Designing a nanobody against an XRE family transcriptional regulator

A glutamate sits on a helix near the start of the target chain, where the backbone of a nanobody's CDR2 loop gathers around it. The target is an XRE family transcriptional regulator from Pseudomonadota, possibly just one domain of it. Every structure and outcome here is computed, and none is measured.

Target sequence: MRMRSELMMSLDDLIKKKAWTQAEAARHLGITQPRVSELVNGKIQLFSLDQLMTLLARAGYRVEMKVKKIRAQKRAA

Starting nanobody: QVQLQESGGGLVQAGGSLRLSCAASGSVSIRDIMGWYRQAPGKQREFVAISGVVVTIYAGSVKGRFTISRDNAKNTVYLQMNSLEPEDTAVYYCNVSGRNNDYWGQGTQVTVSA

Predicted complex (target, then binder):
Amino acid sequence: MRMRSELMMSLDDLIKKKAWTQAEAARHLGITQPRVSELVNGKIQLFSLDQLMTLLARAGYRVEMKVKKIRAQKRAA
Amino acid sequence: QVQLQESGGGLVQAGGSLRLSCAASGSVSIRDIMGWYRQAPGKQREFVAISGVVVTIYAGSVKGRFTISRDNAKNTVYLQMNSLEPEDTAVYYCNVSGRNNDYWGQGTQVTVSA
Repeated sequence: MRMRSELMMSLDDLIKKKAWTQAEAARHLGITQPRVSELVNGKIQLFSLDQLMTLLARAGYRVEMKVKKIRAQKRAA
Repeated sequence: QVQLQESGGGLVQAGGSLRLSCAASGSVSIRDIMGWYRQAPGKQREFVAISGVVVTIYAGSVKGRFTISRDNAKNTVYLQMNSLEPEDTAVYYCNVSGRNNDYWGQGTQVTVSA
């Protein structure tokens, strides 16, 4: 849960800093505009850790995670 | 109010290393994202790295050469820059971003000579 929430918050921040419209974000992330809306509205239950990592990779980013005595879900989701 | 002060910039030869520091004064939440952006002359500001509590994200262009770290007790974020190249020359800006907060430092110049 914390890893997913941090990834979603980071994606939202990066979209805001790029000043992308939802249509532009959808194009860069390779998803639909409604899907971007779910992301920026924090509907975390609709996204897996793997899906969020894939979105960041499509945008050209590299993600590192600290695993420190926390409950794992798949690769931490 | 949060005020950010960058330090550690300077002139270095290609292949060299620098460590940037950014100390935040004021109220910074552990949940806030702290990070680094840079802007070269005539270019748009670009993302370098951000650090949350458990997640760290880097731009692909700094892959394996830069390491962001964070000391929450001191409200300070660091950027260790190794294997510097002339294209890393830019003003580096510290950023603290939360749900309704977005604070920027005044920047520190990094210049990498061939």

Numbering runs sequentially along each chain, without an antibody scheme. The glutamate is target Glu6. Near it, binder Val54, Thr56 and Tyr58 pair backbone to backbone with target Lys66, Glu64 and Arg62, like neighboring strands of a sheet. Binder Phe47 and Ile57 cover a nonpolar patch around target Tyr61, while CDR3 meets the helical residues Asp13 and Lys17 of the target. Each trial mutates the current lead, initially this starting design.

Is G52N an upgrade over the current lead? Prediction: no, it is a large downgrade. Gly52, in CDR2, only grazes target Glu6, yet with asparagine there the model finds no reliable binding arrangement. Glycine has no side chain and allows unusual backbone angles, so the loop may need its small size or its flexibility.

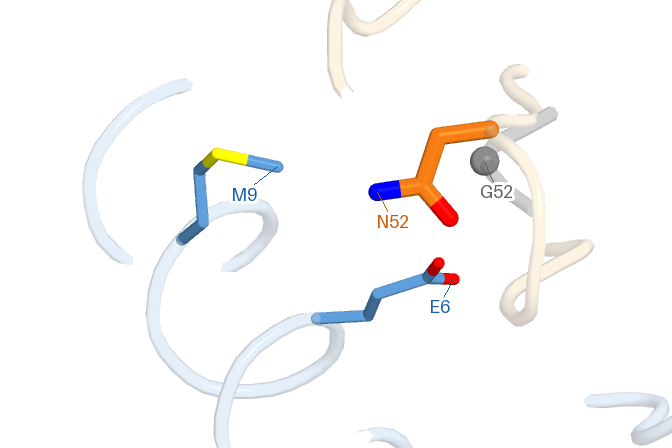
G52N laid onto the earlier design's pose near target Glu6 and Met9, with the old side chain gray, the new one orange and target residues blue. In every panel, a dashed line is a polar contact in that particular model; the description keeps to bonds found in a majority of the models.

Does V54F damage the interface? Prediction: no, it likely benefits binding. Val54 in CDR2 rests against target Arg2 and Met3. Phenylalanine keeps those contacts and the backbone hydrogen bonds, and extends the packing to target Glu6 and Lys69. Binder Ser51 and Gly52 also gain hydrogen bonds to target Lys66, and binder Val55 reaches target Val63. The broad ring probably fills this surface more fully, and V54F joins the current lead.

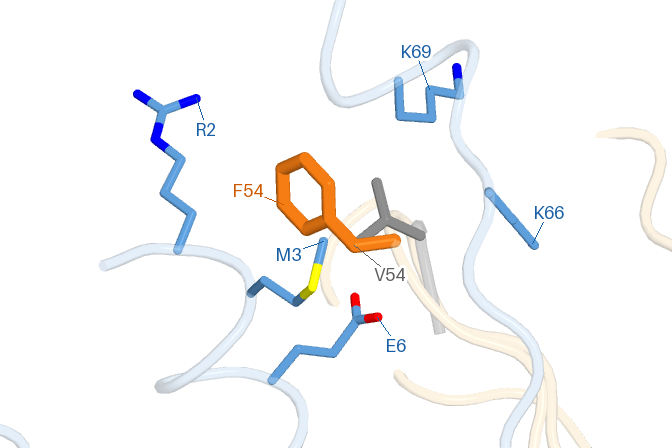
V54F beside target Arg2, Met3, Glu6, Lys66 and Lys69.

Briefly, what does V53Y do to binding? Prediction: it improves it. Val53 in CDR2 leans on target Lys69. Tyrosine lies against target Lys68 instead and adds a backbone hydrogen bond to it, keeping the one to target Glu6. Aromatic rings sit well along a lysine's hydrocarbon stem, which may outweigh binder Val55 losing its packing against that glutamate. The current lead now carries V54F+V53Y.

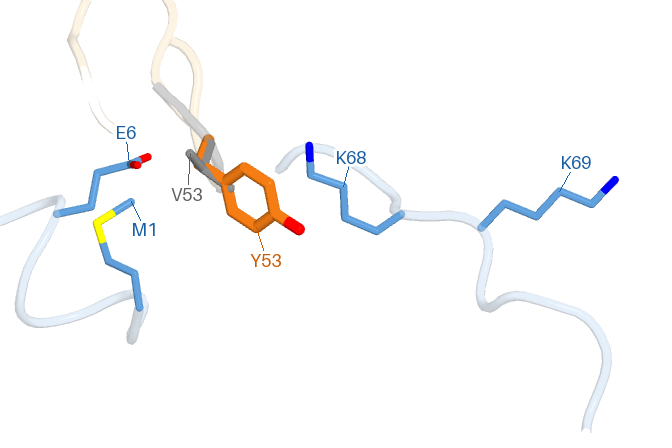
V53Y with target Met1, Glu6, Lys68 and Lys69.

Is the I50E variant worse at binding than the current lead? Prediction: no, it is about equivalent. Ile50 in CDR2 only brushes target Ser10. Glutamate hydrogen-bonds to that serine but brings a negative charge close to target Asp13. The gain and the cost may cancel, and isoleucine stays.

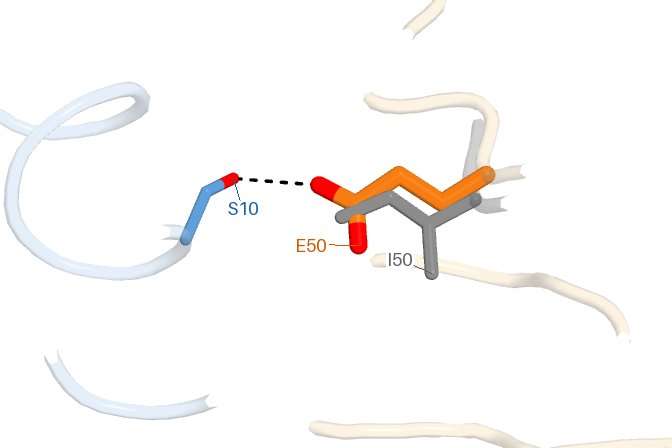
I50E next to target Ser10.

True or false: G52L would boost affinity. Prediction: false, affinity drops sharply. In the current lead, the backbone of Gly52 hydrogen-bonds to target Lys66. With leucine, no dependable complex emerges. A nonpolar side chain fares as poorly as polar asparagine, which suggests a problem of space or backbone shape.

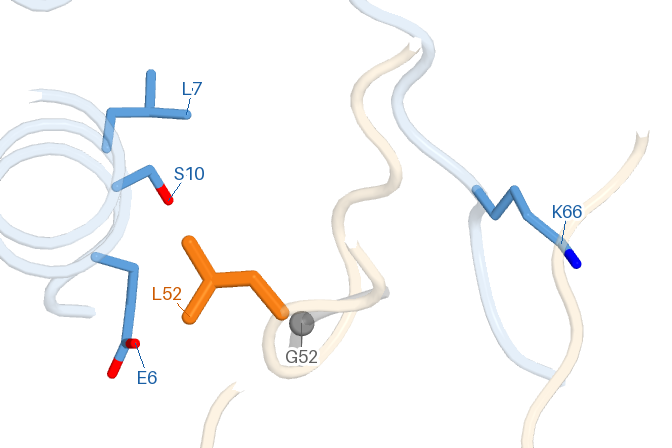
G52L among target Glu6, Leu7, Ser10 and Lys66.

Is G52H an upgrade, then? Prediction: no, it is a steep downgrade. Histidine offers a flat ring that can form hydrogen bonds, but the model again cannot place the binder with confidence. The ring presumably disturbs the stretch of loop through which glycine reaches target Lys66.

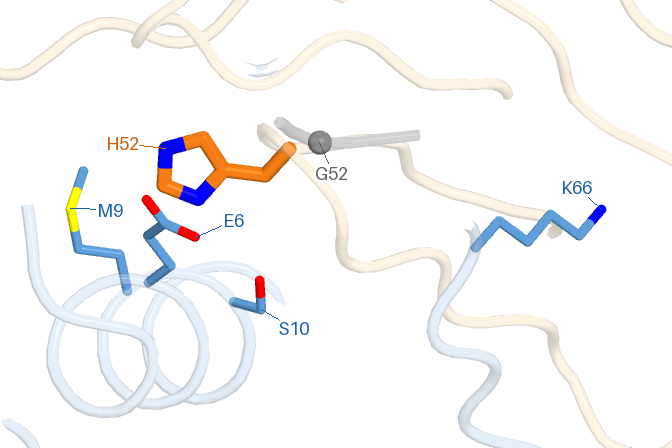
G52H with target Glu6, Met9, Ser10 and Lys66.

Does D102K harm the interface? Prediction: yes, binding likely suffers badly. Asp102 in CDR3 forms a salt bridge with target Lys17, although it also lies near target Asp13. Lysine makes no lasting contact with the target. Elsewhere, binder Ile33, Phe47 and Ile57 lose their packing on target Ser10, Leu14 and Leu56, respectively. Reversing the charge seems to remove an anchor and loosen the wider interface.

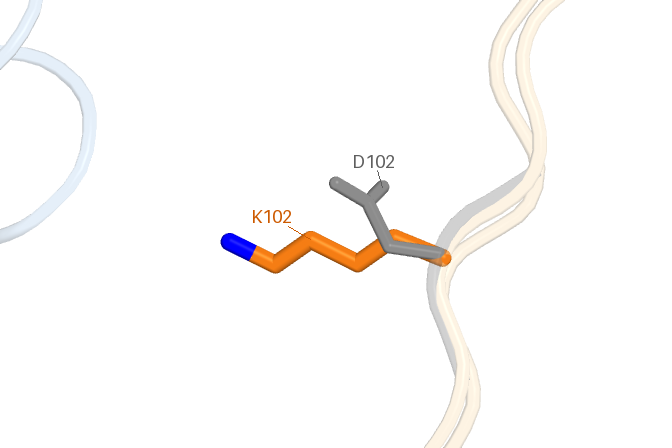
D102K with the old binder laid onto the new pose, where no target residue is close enough to be drawn.

How does S51P affect binding? Prediction: it impairs it. Ser51 in CDR2 hydrogen-bonds to target Lys66, whereas proline hardly reaches that residue. Other contacts shift, with binder Ile57 leaving target Val63 and binder Val55 gaining target Met65. The lost hydrogen bond, or proline's rigid ring beside Gly52, could account for the decline.

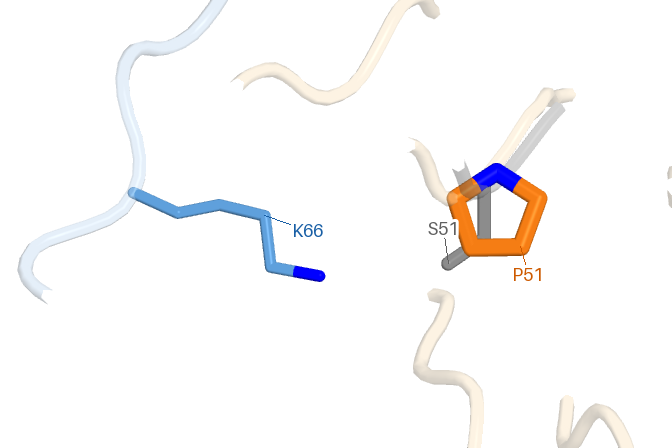
S51P beside target Lys66.

Is the F54E variant a poorer binder than the current lead? Prediction: yes, much poorer. Phe54 now spreads over target Met1, Arg2, Met3 and Glu6. Glutamate preserves the backbone hydrogen bonds, but of that packing only Met3 remains, and its charge sits close to target Glu6. Taken with V54F, this suggests that the position rewards a broad, uncharged surface.

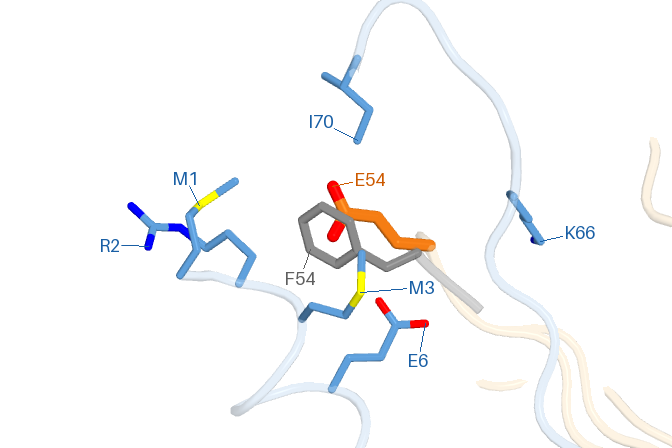
F54E with target Met1, Arg2, Met3, Glu6, Lys66 and Ile70.

True or false: S51N would raise affinity. Prediction: false, affinity stays about level. Asparagine hydrogen-bonds to target Lys66 just as serine does, and binder Val55 picks up target Met65. Set against proline, this suggests that either small polar residue can serve here. The current lead keeps serine.

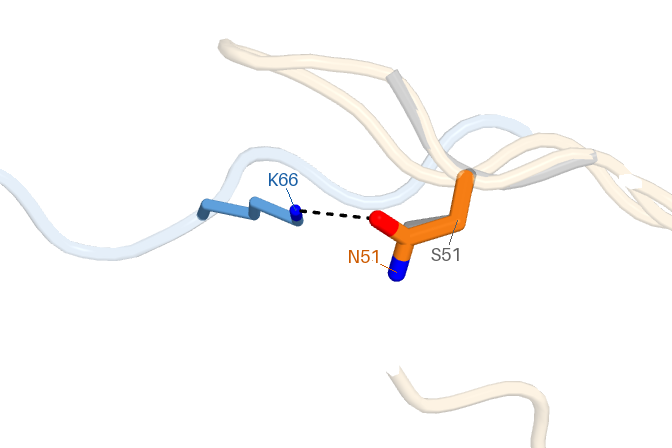
S51N next to target Lys66.

Is D102W an upgrade for binding? Prediction: no, it is a major downgrade. Tryptophan packs against target Lys16 and Lys17 and removes the negative charge near target Asp13, but it gives up the salt bridge to Lys17. Both replacements of binder Asp102 lose that bridge and fare badly, so the charge pairing appears to be worth more than added surface.

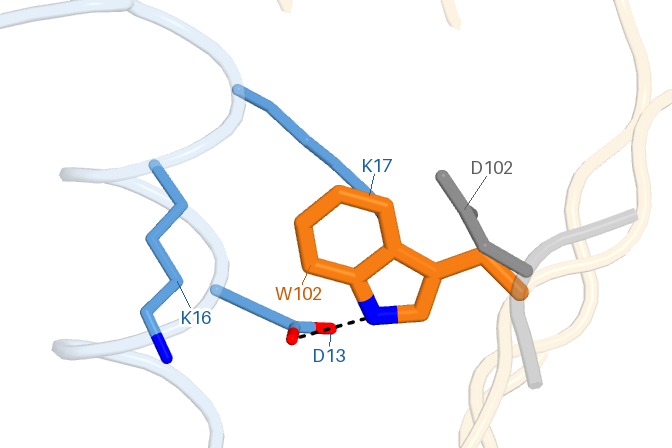
D102W with target Asp13, Lys16 and Lys17.

Does S97E damage the interface? Prediction: yes, binding likely suffers greatly. Ser97 in CDR3 hydrogen-bonds to both target Asp13 and Lys17, as a hydroxyl can by donating and accepting. Glutamate gains a salt bridge to the lysine but presses its charge against the aspartate. That repulsion probably dominates, despite a new hydrogen bond from binder Tyr37 to target Asp13.

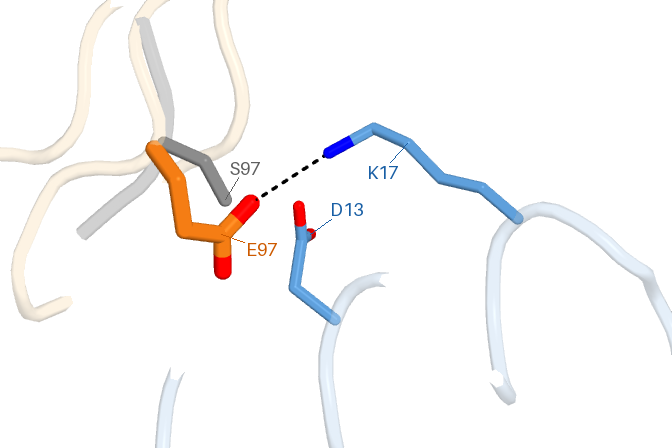
S97E with target Asp13 and Lys17.

Briefly, what does V55W do to binding? Prediction: it severely impairs it. Val55 in CDR2 sits against target Leu7 and Val63, where a helix meets a strand. With tryptophan, the model settles on no trustworthy complex. The site is nonpolar, but the fused rings may be too large or the wrong shape for it.

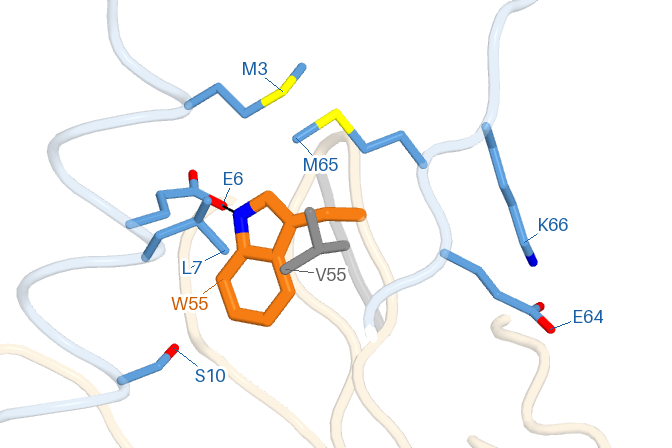
V55W among target Met3, Glu6, Leu7, Ser10, Glu64, Met65 and Lys66.

Is the G52D variant worse at binding than the current lead? Prediction: yes, far worse. Aspartate might seem a partner for target Lys66, which the glycine backbone contacts, yet no convincing complex forms. Repulsion from target Glu6 could contribute, but uncharged replacements fail too, so the loss of glycine itself is the likelier cause.

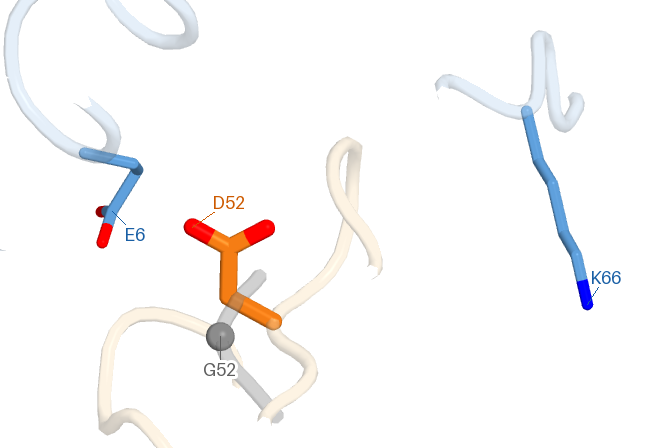
G52D with target Glu6 and Lys66.

True or false: N95R would strengthen binding. Prediction: false, affinity falls steeply. Asn95 in CDR3 hydrogen-bonds to target Lys17. Arginine leaves the model without a reliable placement for the binder. A long, positive side chain may both crowd and repel that lysine.

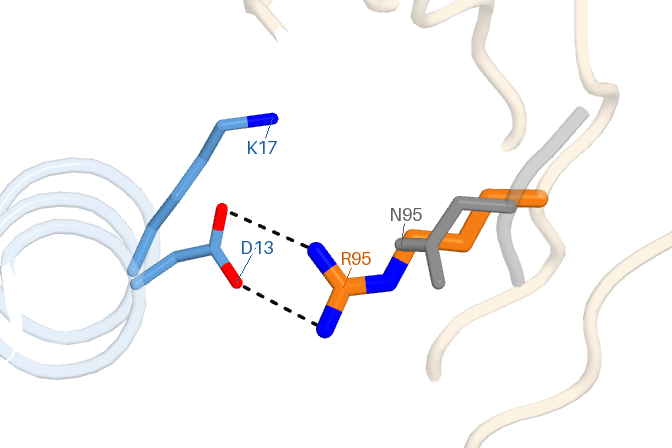
N95R with target Asp13 and Lys17.

Is V55F an upgrade over the current lead? Prediction: yes, it is an upgrade. Phenylalanine retains valine's contacts with target Leu7 and Val63 and its backbone hydrogen bond to target Glu6. It adds packing against target Met3, Glu6, Leu49 and Met65. A single ring apparently fills a largely hydrophobic pocket that valine underfills and tryptophan cannot fit. V55F is carried forward.

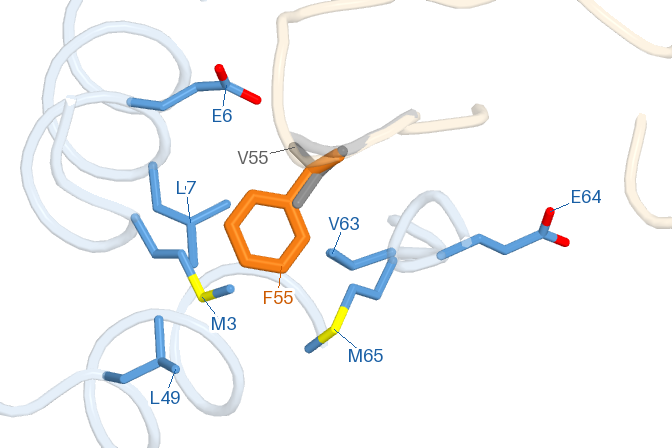
V55F among target Met3, Glu6, Leu7, Leu49, Val63, Glu64 and Met65.

Does I57F hurt the interface? Prediction: yes, binding likely suffers heavily. Ile57 in CDR2 nestles against target Leu56, Tyr61 and Val63. With phenylalanine, no credible complex is found. Isoleucine may already fill this space, leaving no room for the kind of ring that helps at binder position 55.

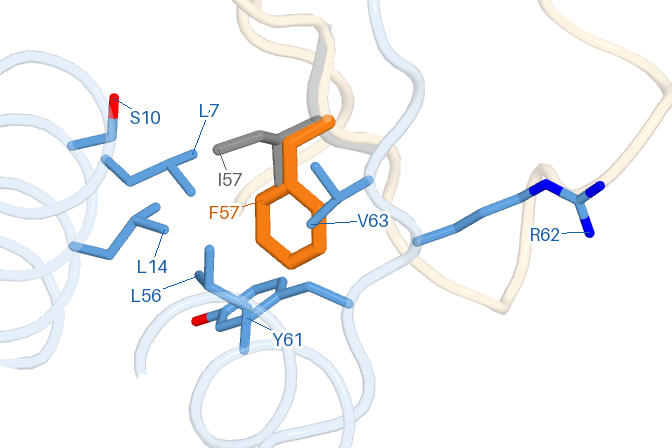
I57F laid onto the earlier design's pose, near target Leu7, Ser10, Leu14, Leu56, Tyr61, Arg62 and Val63.

How does T56Y affect binding? Prediction: it has essentially no effect. Thr56 in CDR2 pairs with target Glu64 through its backbone. Tyrosine maintains the pairing and adds packing on target Glu64 and Lys66. The contacts do not explain why this brings no gain, and threonine remains.

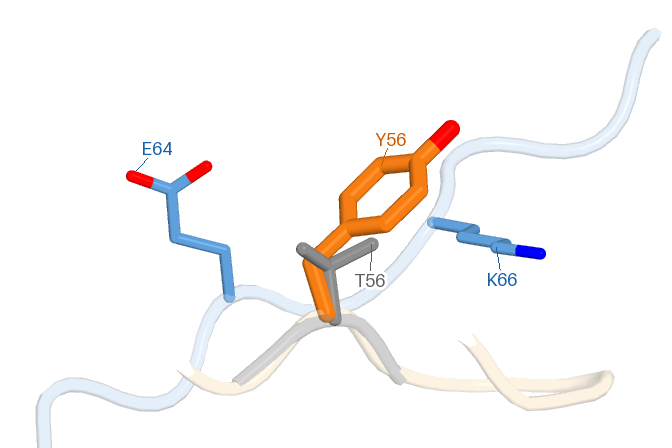
T56Y beside target Glu64 and Lys66.

Is the N95D variant a weaker binder than the current lead? Prediction: no, it is about the same. Aspartate turns asparagine's hydrogen bond with target Lys17 into a salt bridge, but it also places a negative charge near target Asp13. These effects plausibly offset each other. Unlike arginine, it preserves asparagine's size and a partner for the lysine. The current lead is unchanged.

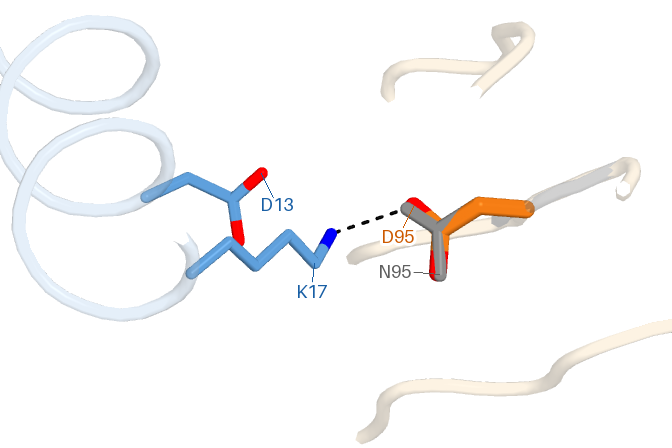
N95D with target Asp13 and Lys17.

The best design overall is V53Y+V54F+V55F. It is predicted to bind far better than the starting nanobody, with a confidently modelled interface.

Final nanobody: QVQLQESGGGLVQAGGSLRLSCAASGSVSIRDIMGWYRQAPGKQREFVAISGYFFTIYAGSVKGRFTISRDNAKNTVYLQMNSLEPEDTAVYYCNVSGRNNDYWGQGTQVTVSA

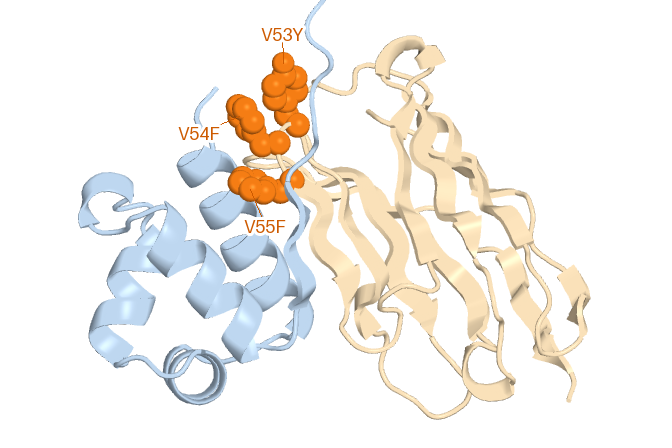
The whole final complex, with the target pale blue, the binder pale orange and the side chains that differ from the start shown as orange spheres.

What does this target want from a binder? The predictions favor aromatic residues on a CDR2 that pairs with the target's strand: Tyr53 against target Lys68, Phe54 over the start of the target chain, and Phe55 in the pocket around target Leu7, Leu49, Val63 and Met65. They favor keeping glycine at binder position 52, a small polar residue at 51 for target Lys66, and isoleucine at 57. Binder positions 50 and 56 tolerate the changes tried, without benefit.

In CDR3, the predictions favor short polar partners for target Lys17: asparagine or aspartate at 95, serine at 97 and aspartate at 102. They argue against positive charge at 95 or 102, glutamate at 54 or 97, and proline at 51. Extra bulk is favored only where it appears to fit, so tryptophan at 55 or 102 and phenylalanine at 57 are best avoided.